Biochemist: The target is a prophage protein from Campylobacter hyointestinalis, possibly just one domain of it, and the binder is a nanobody.

Target sequence: MFVLSQNKVNSFFFDDVISFFDNNDIRNASNIIIQGKSHLTHKIDFIISKSKTQNERLIKLINTPNKDNLKATLFTFNDLEDRVYNTDNIIIFNDNQKIVTDDLLEATKQYNIKSLLWSKKEDFKDYLAA

Starting nanobody: EVQLVESGGGLVQPGGSLRLSCAASGGFGEFTVMGWFRQAPGKEREFVAAINPAYGRTAYADSVKGRFTISADNSKNTAYLQMNSLKPEDTAVYYCAKKEFFSPPDWGQGTLVTVSS

Where does it sit?

Structural biologist: Across the target's loops around N55, Y85 and N112, the strands carrying D88 and K114, and the helix bearing K109. Numbering is sequential along each chain, with no antibody scheme. Every structure and binding change here is a computational prediction, not an observation.

Biochemist: The starting design is our running best. True or false: Y55R is predicted to favor binding.

Structural biologist: False; it strongly disfavors it. This CDR2 tyrosine lies against target K109 and Q110 and hydrogen bonds to E106. The mutant has no reliable placement, but arginine plausibly loses the ring's packing and brings positive charge beside K109.

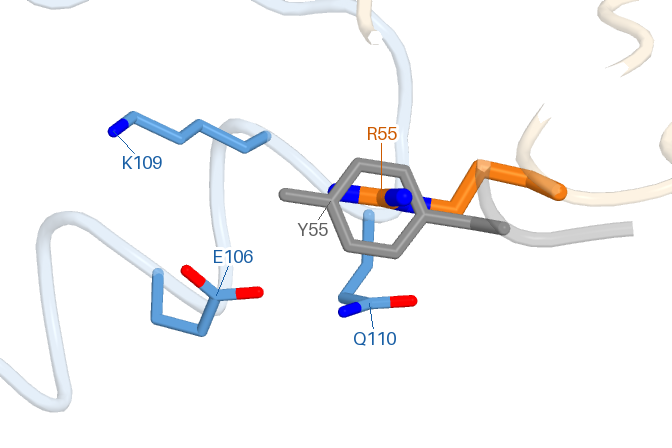
Y55R near target E106, K109 and Q110, with the old side chain gray, the new one orange and target residues blue. Here and below, any dashes link polar atoms that lie close in one sampled model; the description keeps to bonds found in a majority of the models.

Biochemist: Is predicted binding better with Y55R plus F102L?

Structural biologist: No, far worse. In CDR3, F102 rests on target K114 and Y127, while its backbone bonds to Q54 and D88. The mutant's position is uncertain, and since Y55R is damaging alone, leucine cannot be judged.

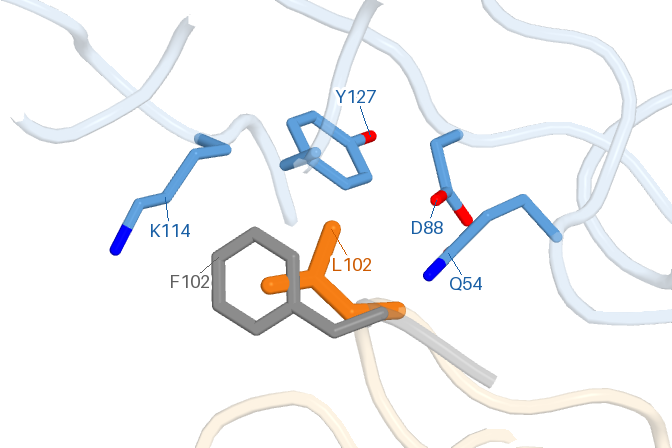
F102L near target Q54, D88, K114 and Y127.

Biochemist: Should F31W with F101H be considered a predicted downgrade?

Structural biologist: Yes, a large one, with no dependable complex. F31 in CDR1 contacts target K109, N112 and K114; F101 in CDR3 contacts D88 and N112 through K114. Enlarging one ring and making its neighbor smaller and more polar may spoil their shared fit.

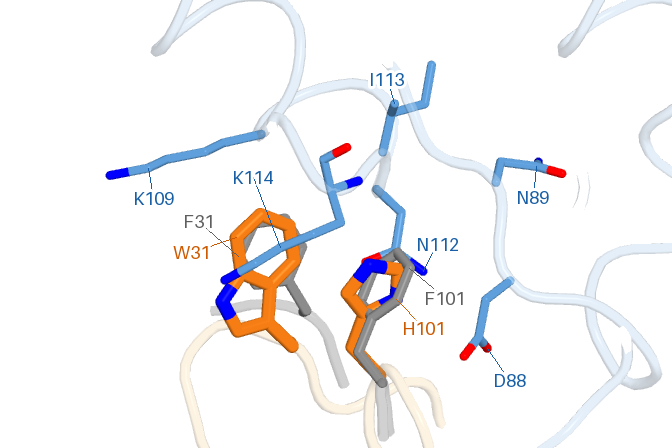
F101H and F31W near target D88, K109, N112 and K114.

Biochemist: How would you describe the expected impact of A97L with F101W?

Structural biologist: Strongly negative. A97, at the base of CDR3, has no steady hold on the target. Tryptophan may be too bulky between target D88 and K114, but without a credible pose, either mutation could be responsible.

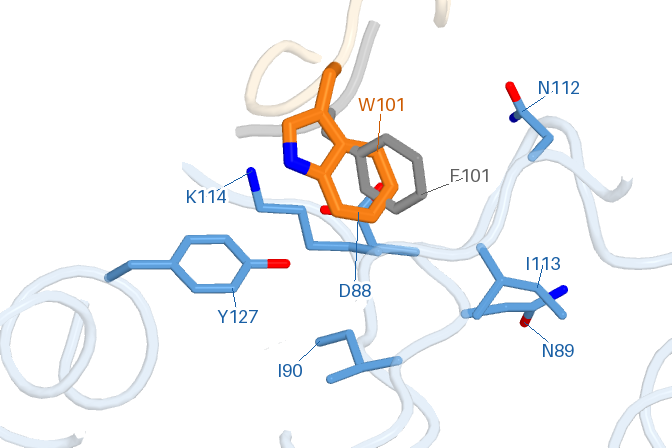
F101W near target D88, N112, I113 and K114.

Biochemist: Comment on whether F31W, T58I and S103L together favor modelled binding.

Structural biologist: They heavily disfavor it, and the docking becomes unclear. T58 in CDR2 makes no stable target contact, and S103 in CDR3 bonds to target N55 through its backbone. Tryptophan might again crowd target K109 and N112, though it is never tried alone.

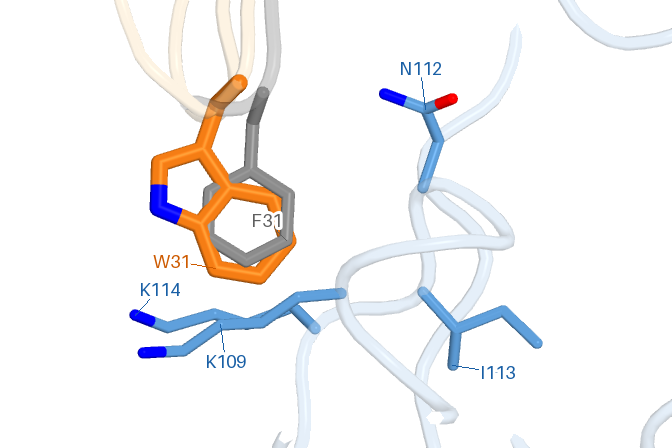
F31W near target K109, N112 and K114.

Biochemist: True or false: E30A with Y55W should favor binding in the model.

Structural biologist: False; it is much worse and has no trustworthy pose. E30 in CDR1 sits near the like-charged target E106 but forms a salt bridge with K109. Alanine gives up that bridge, while tryptophan changes the ring against the same lysine. Either could hurt.

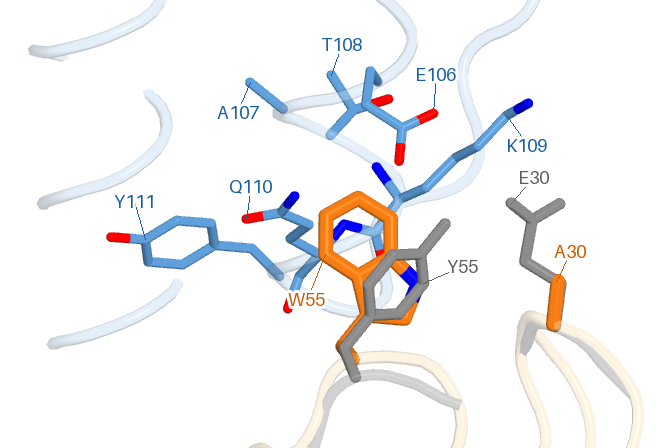
Y55W and E30A, laid onto the earlier design's pose, near target E106, K109 and Q110.

Biochemist: Is computed binding better after K99D?

Structural biologist: No, far worse. This CDR3 lysine lies along target V84 and Y85, bonds to the T87 backbone and pairs with D88. The mutant cannot be placed with confidence, but aspartate probably lacks the reach and turns attraction to D88 into repulsion.

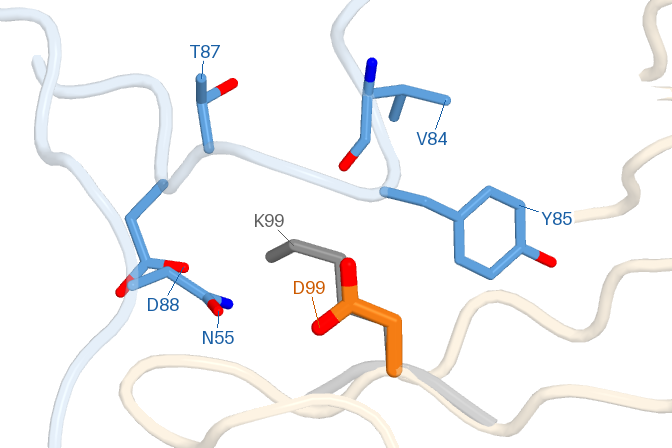
K99D, laid onto the earlier design's pose, near target V84, Y85, T87 and D88.

Biochemist: Is the combination of G35A, N52Y and T58S a predicted downgrade?

Structural biologist: Yes, a severe one, leaving the binding mode unresolved. Of these, only N52 in CDR2 steadily touches the target, hydrogen bonding to N112. Tyrosine may not fit there, although the other mutations could also disturb the nanobody.

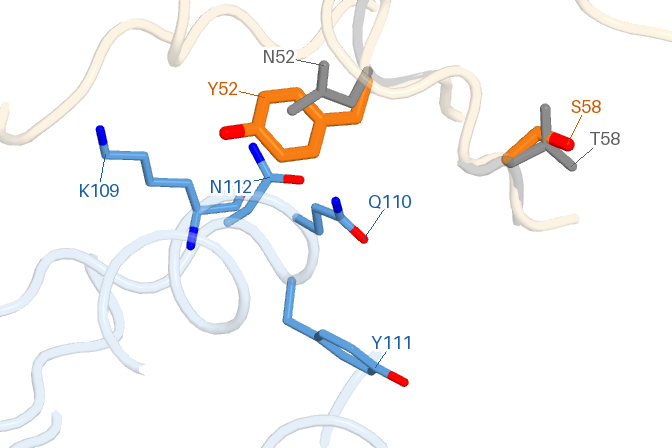
N52Y and T58S, laid onto the earlier design's pose, near target Q110, Y111 and N112.

Biochemist: What impact do you expect from Y55F with F101L?

Structural biologist: A very negative one. Phenylalanine lacks the hydroxyl that Y55 offers target E106, and leucine removes the flat ring beside N112 and K114. With no convincing pose, I cannot apportion the loss.

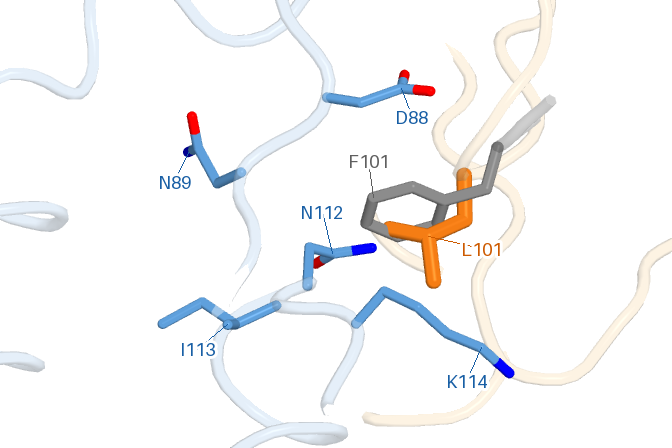
F101L, laid onto the earlier design's pose, near target D88, N112 and K114.

Biochemist: Does F101D favor or disfavor predicted binding?

Structural biologist: It sharply disfavors it, and no firm pose emerges. Although target K114 is nearby, aspartate presumably sacrifices the ring's packing while putting negative charge next to D88.

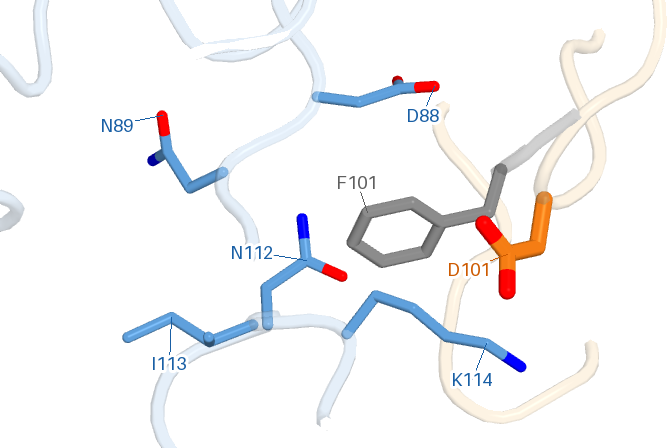
F101D near target D88, N112, I113 and K114.

Biochemist: True or false: F102Y with P104L is predicted to favor binding.

Structural biologist: True, and this becomes the running best. Y102 keeps the phenylalanine's contacts. Further along CDR3, P104 touches only target T53, whereas leucine spreads over K50, T53, Q54 and N55. Binder R57 also gains a bond to the target Q110 backbone, while binder A50 leaves Y85. Leucine's wider coverage is a plausible cause, but neither mutation is tested separately.

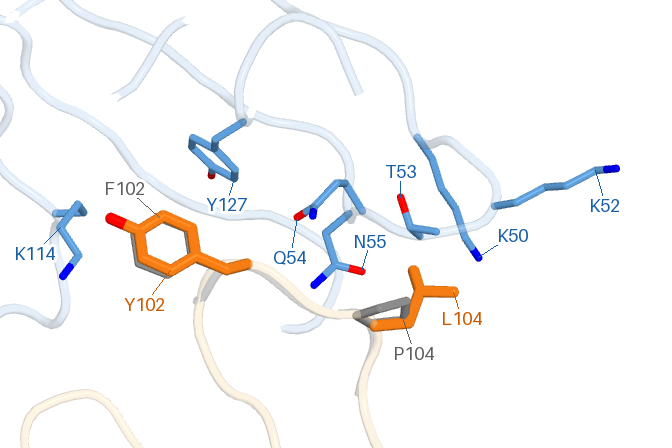
F102Y and P104L near target K50, T53, Q54, N55, K114 and Y127.

Biochemist: On that background, is modelled binding better with V33T, F101Q and Y102F?

Structural biologist: No, much worse, with no secure placement. Threonine adds polarity where V33 in CDR1 meets the target's Y85 ring, glutamine removes the ring at 101, and Y102F restores the original residue. Their effects are entangled.

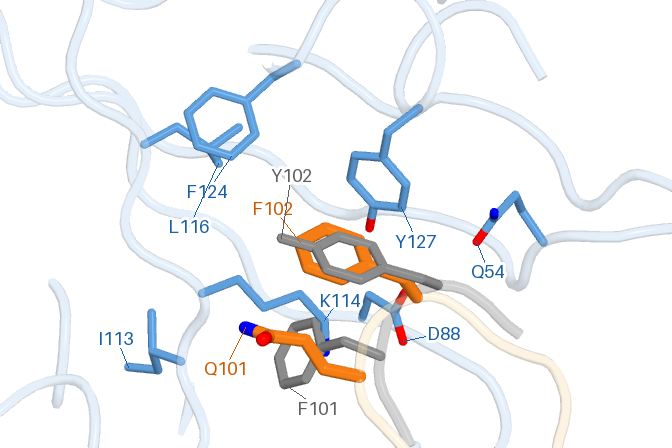
Y102F and F101Q near target Q54, D88, K114 and Y127.

Biochemist: Would E30K with F31Y be a computed downgrade?

Structural biologist: Yes, a major one, and the pose is unreliable. Tyrosine adds a hydroxyl to the ring against target K109, N112 and K114. Lysine replaces the salt bridge to K109 with a like charge, so I suspect it more, without proof.

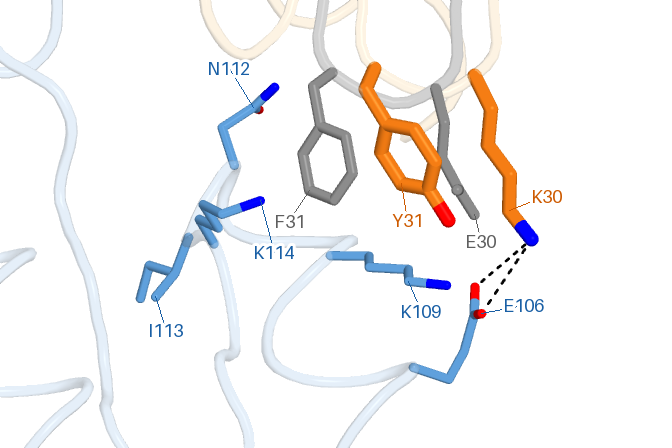
F31Y and E30K near target E106, K109, N112 and K114.

Biochemist: How would you describe the predicted impact of F101Q alone?

Structural biologist: Strongly negative, so it could account for the earlier triple mutant's decline. Its contacts are uncertain, but a flexible amide apparently cannot replace the ring between target D88 and K114.

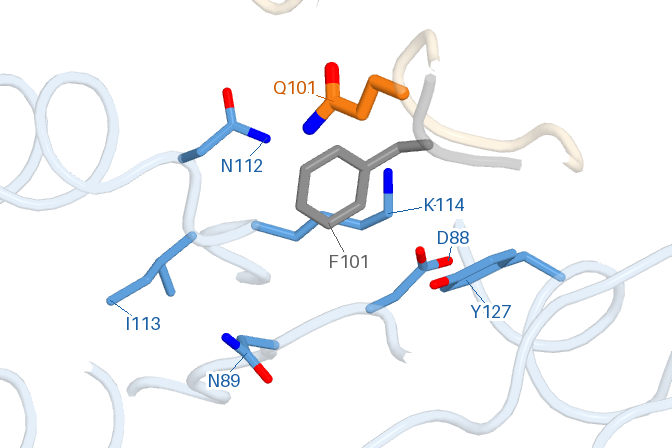
F101Q near target D88, N112, I113 and K114.

Biochemist: Comment on what P105T does to expected binding.

Structural biologist: It favors it, and joins the running best. This CDR3 proline only grazes target N55 and Y85. Threonine bonds to N55 through both backbone and side chain, probably helped by having an NH and a hydroxyl that proline lacks. Binder L104 loses touch with N55, while V33 reaches target N112 and A50 regains Y85.

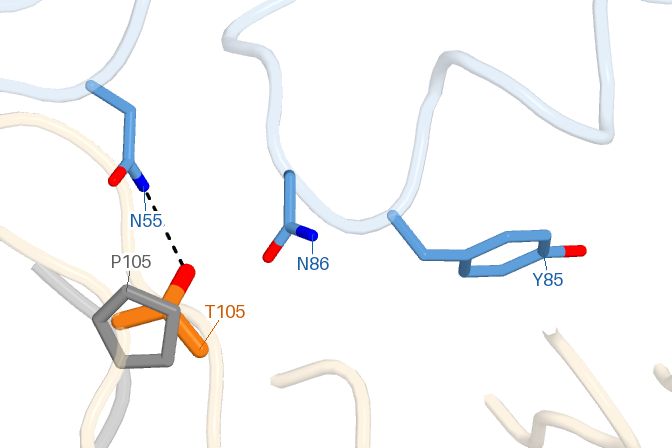
P105T near target N55, Y85 and N86.

Biochemist: True or false: adding F31Y, A97M and F101Y is predicted to favor binding.

Structural biologist: True, and all three carry forward. Y31 keeps the same partners, and M97 just brushes target Y85. Y101 packs against target D88, N89 and K114 and newly bonds to the backbones of N89, N112 and K114. Binder K99 and T105 pick up target N86, while V33 and K99 lose Y85 and V33 loses N112. A ring with a polar tip seems to suit 101, though the gain belongs to the set.

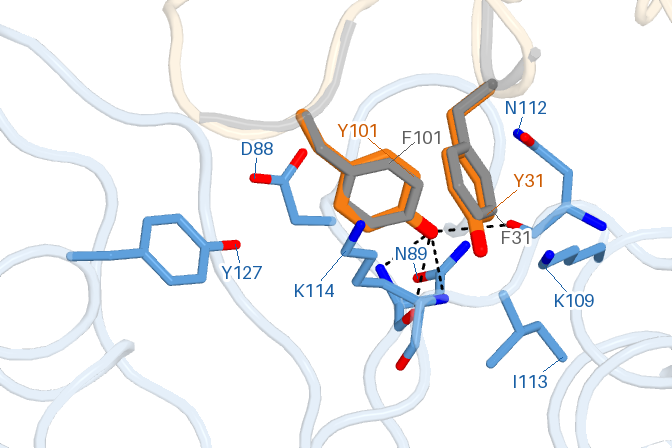
F101Y and F31Y near target D88, N89, K109, N112 and K114.

Biochemist: Is computed binding better after Y31G, M97A and Y101L?

Structural biologist: No, far worse. Glycine scarcely reaches target N112, alanine leaves Y85, and leucine retains only K114. Binder Y102 also loses its backbone bond to D88. Binder V33 recovers its contacts and K99 shifts toward target V84, but that apparently cannot offset removing both rings.

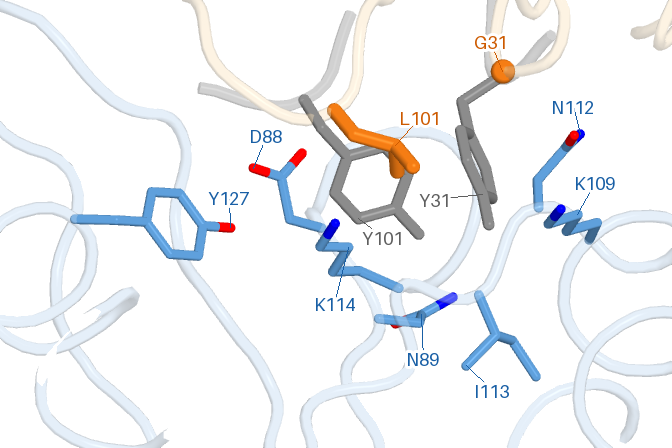
Y101L and Y31G near target D88, N89, K109, N112 and K114.

Biochemist: Should Y101M be considered a predicted downgrade?

Structural biologist: Yes, a clear one. Methionine still touches target D88 and K114, but the tyrosine's hydrogen bonds vanish, as does binder K99's salt bridge with D88. Hydrophobic bulk alone seems insufficient.

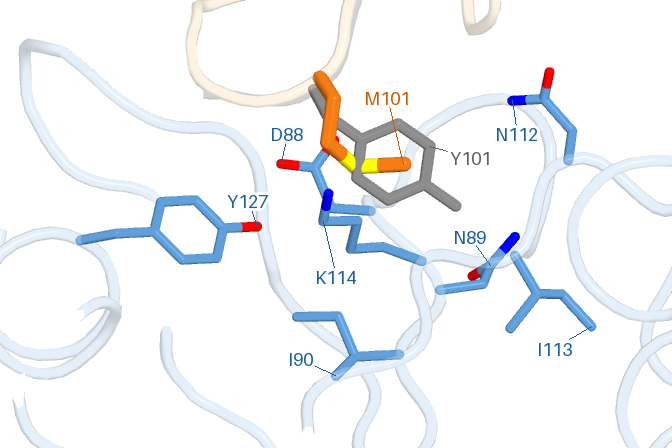
Y101M near target D88, N89, N112 and K114.

Biochemist: Which candidate is best overall?

Structural biologist: The one carrying F31Y, A97M, F101Y, F102Y, P104L and P105T. It is predicted to bind far better than the start, with a confidently modelled interface.

Final sequence: EVQLVESGGGLVQPGGSLRLSCAASGGFGEYTVMGWFRQAPGKEREFVAAINPAYGRTAYADSVKGRFTISADNSKNTAYLQMNSLKPEDTAVYYCMKKEYYSLTDWGQGTLVTVSS

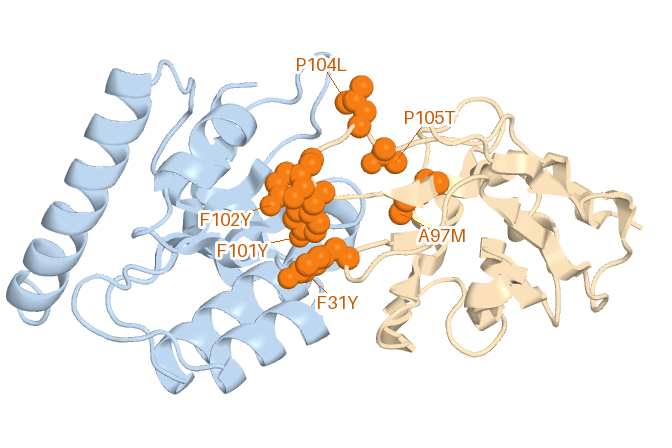
The final complex, with the target pale blue, the binder pale orange and side chains that differ from the start as orange spheres.

Biochemist: What does this target want from a binder?

Structural biologist: The predictions favor a six-membered aromatic ring at binder 101, with tyrosine reaching the target backbone at N89, N112 and K114. They favor lysine at 99 opposite target D88, and threonine at 105 bonding to N55 and N86. The best candidate also has rings at 31 and 102 flanking target K114, and leucine at 104 covering the T53 loop, though these are only judged in combination.

Around that core, it keeps binder E30 and Y55 against target K109, N52 bonded to N112, R57 bonded to N78, and F47, A50 and A59 against Y85. The predictions argue against acids at 99 or 101, glutamine or methionine at 101, and arginine at 55. Less certainly, they also disfavor lysine at 30 and tryptophan at 31, 55 or 101.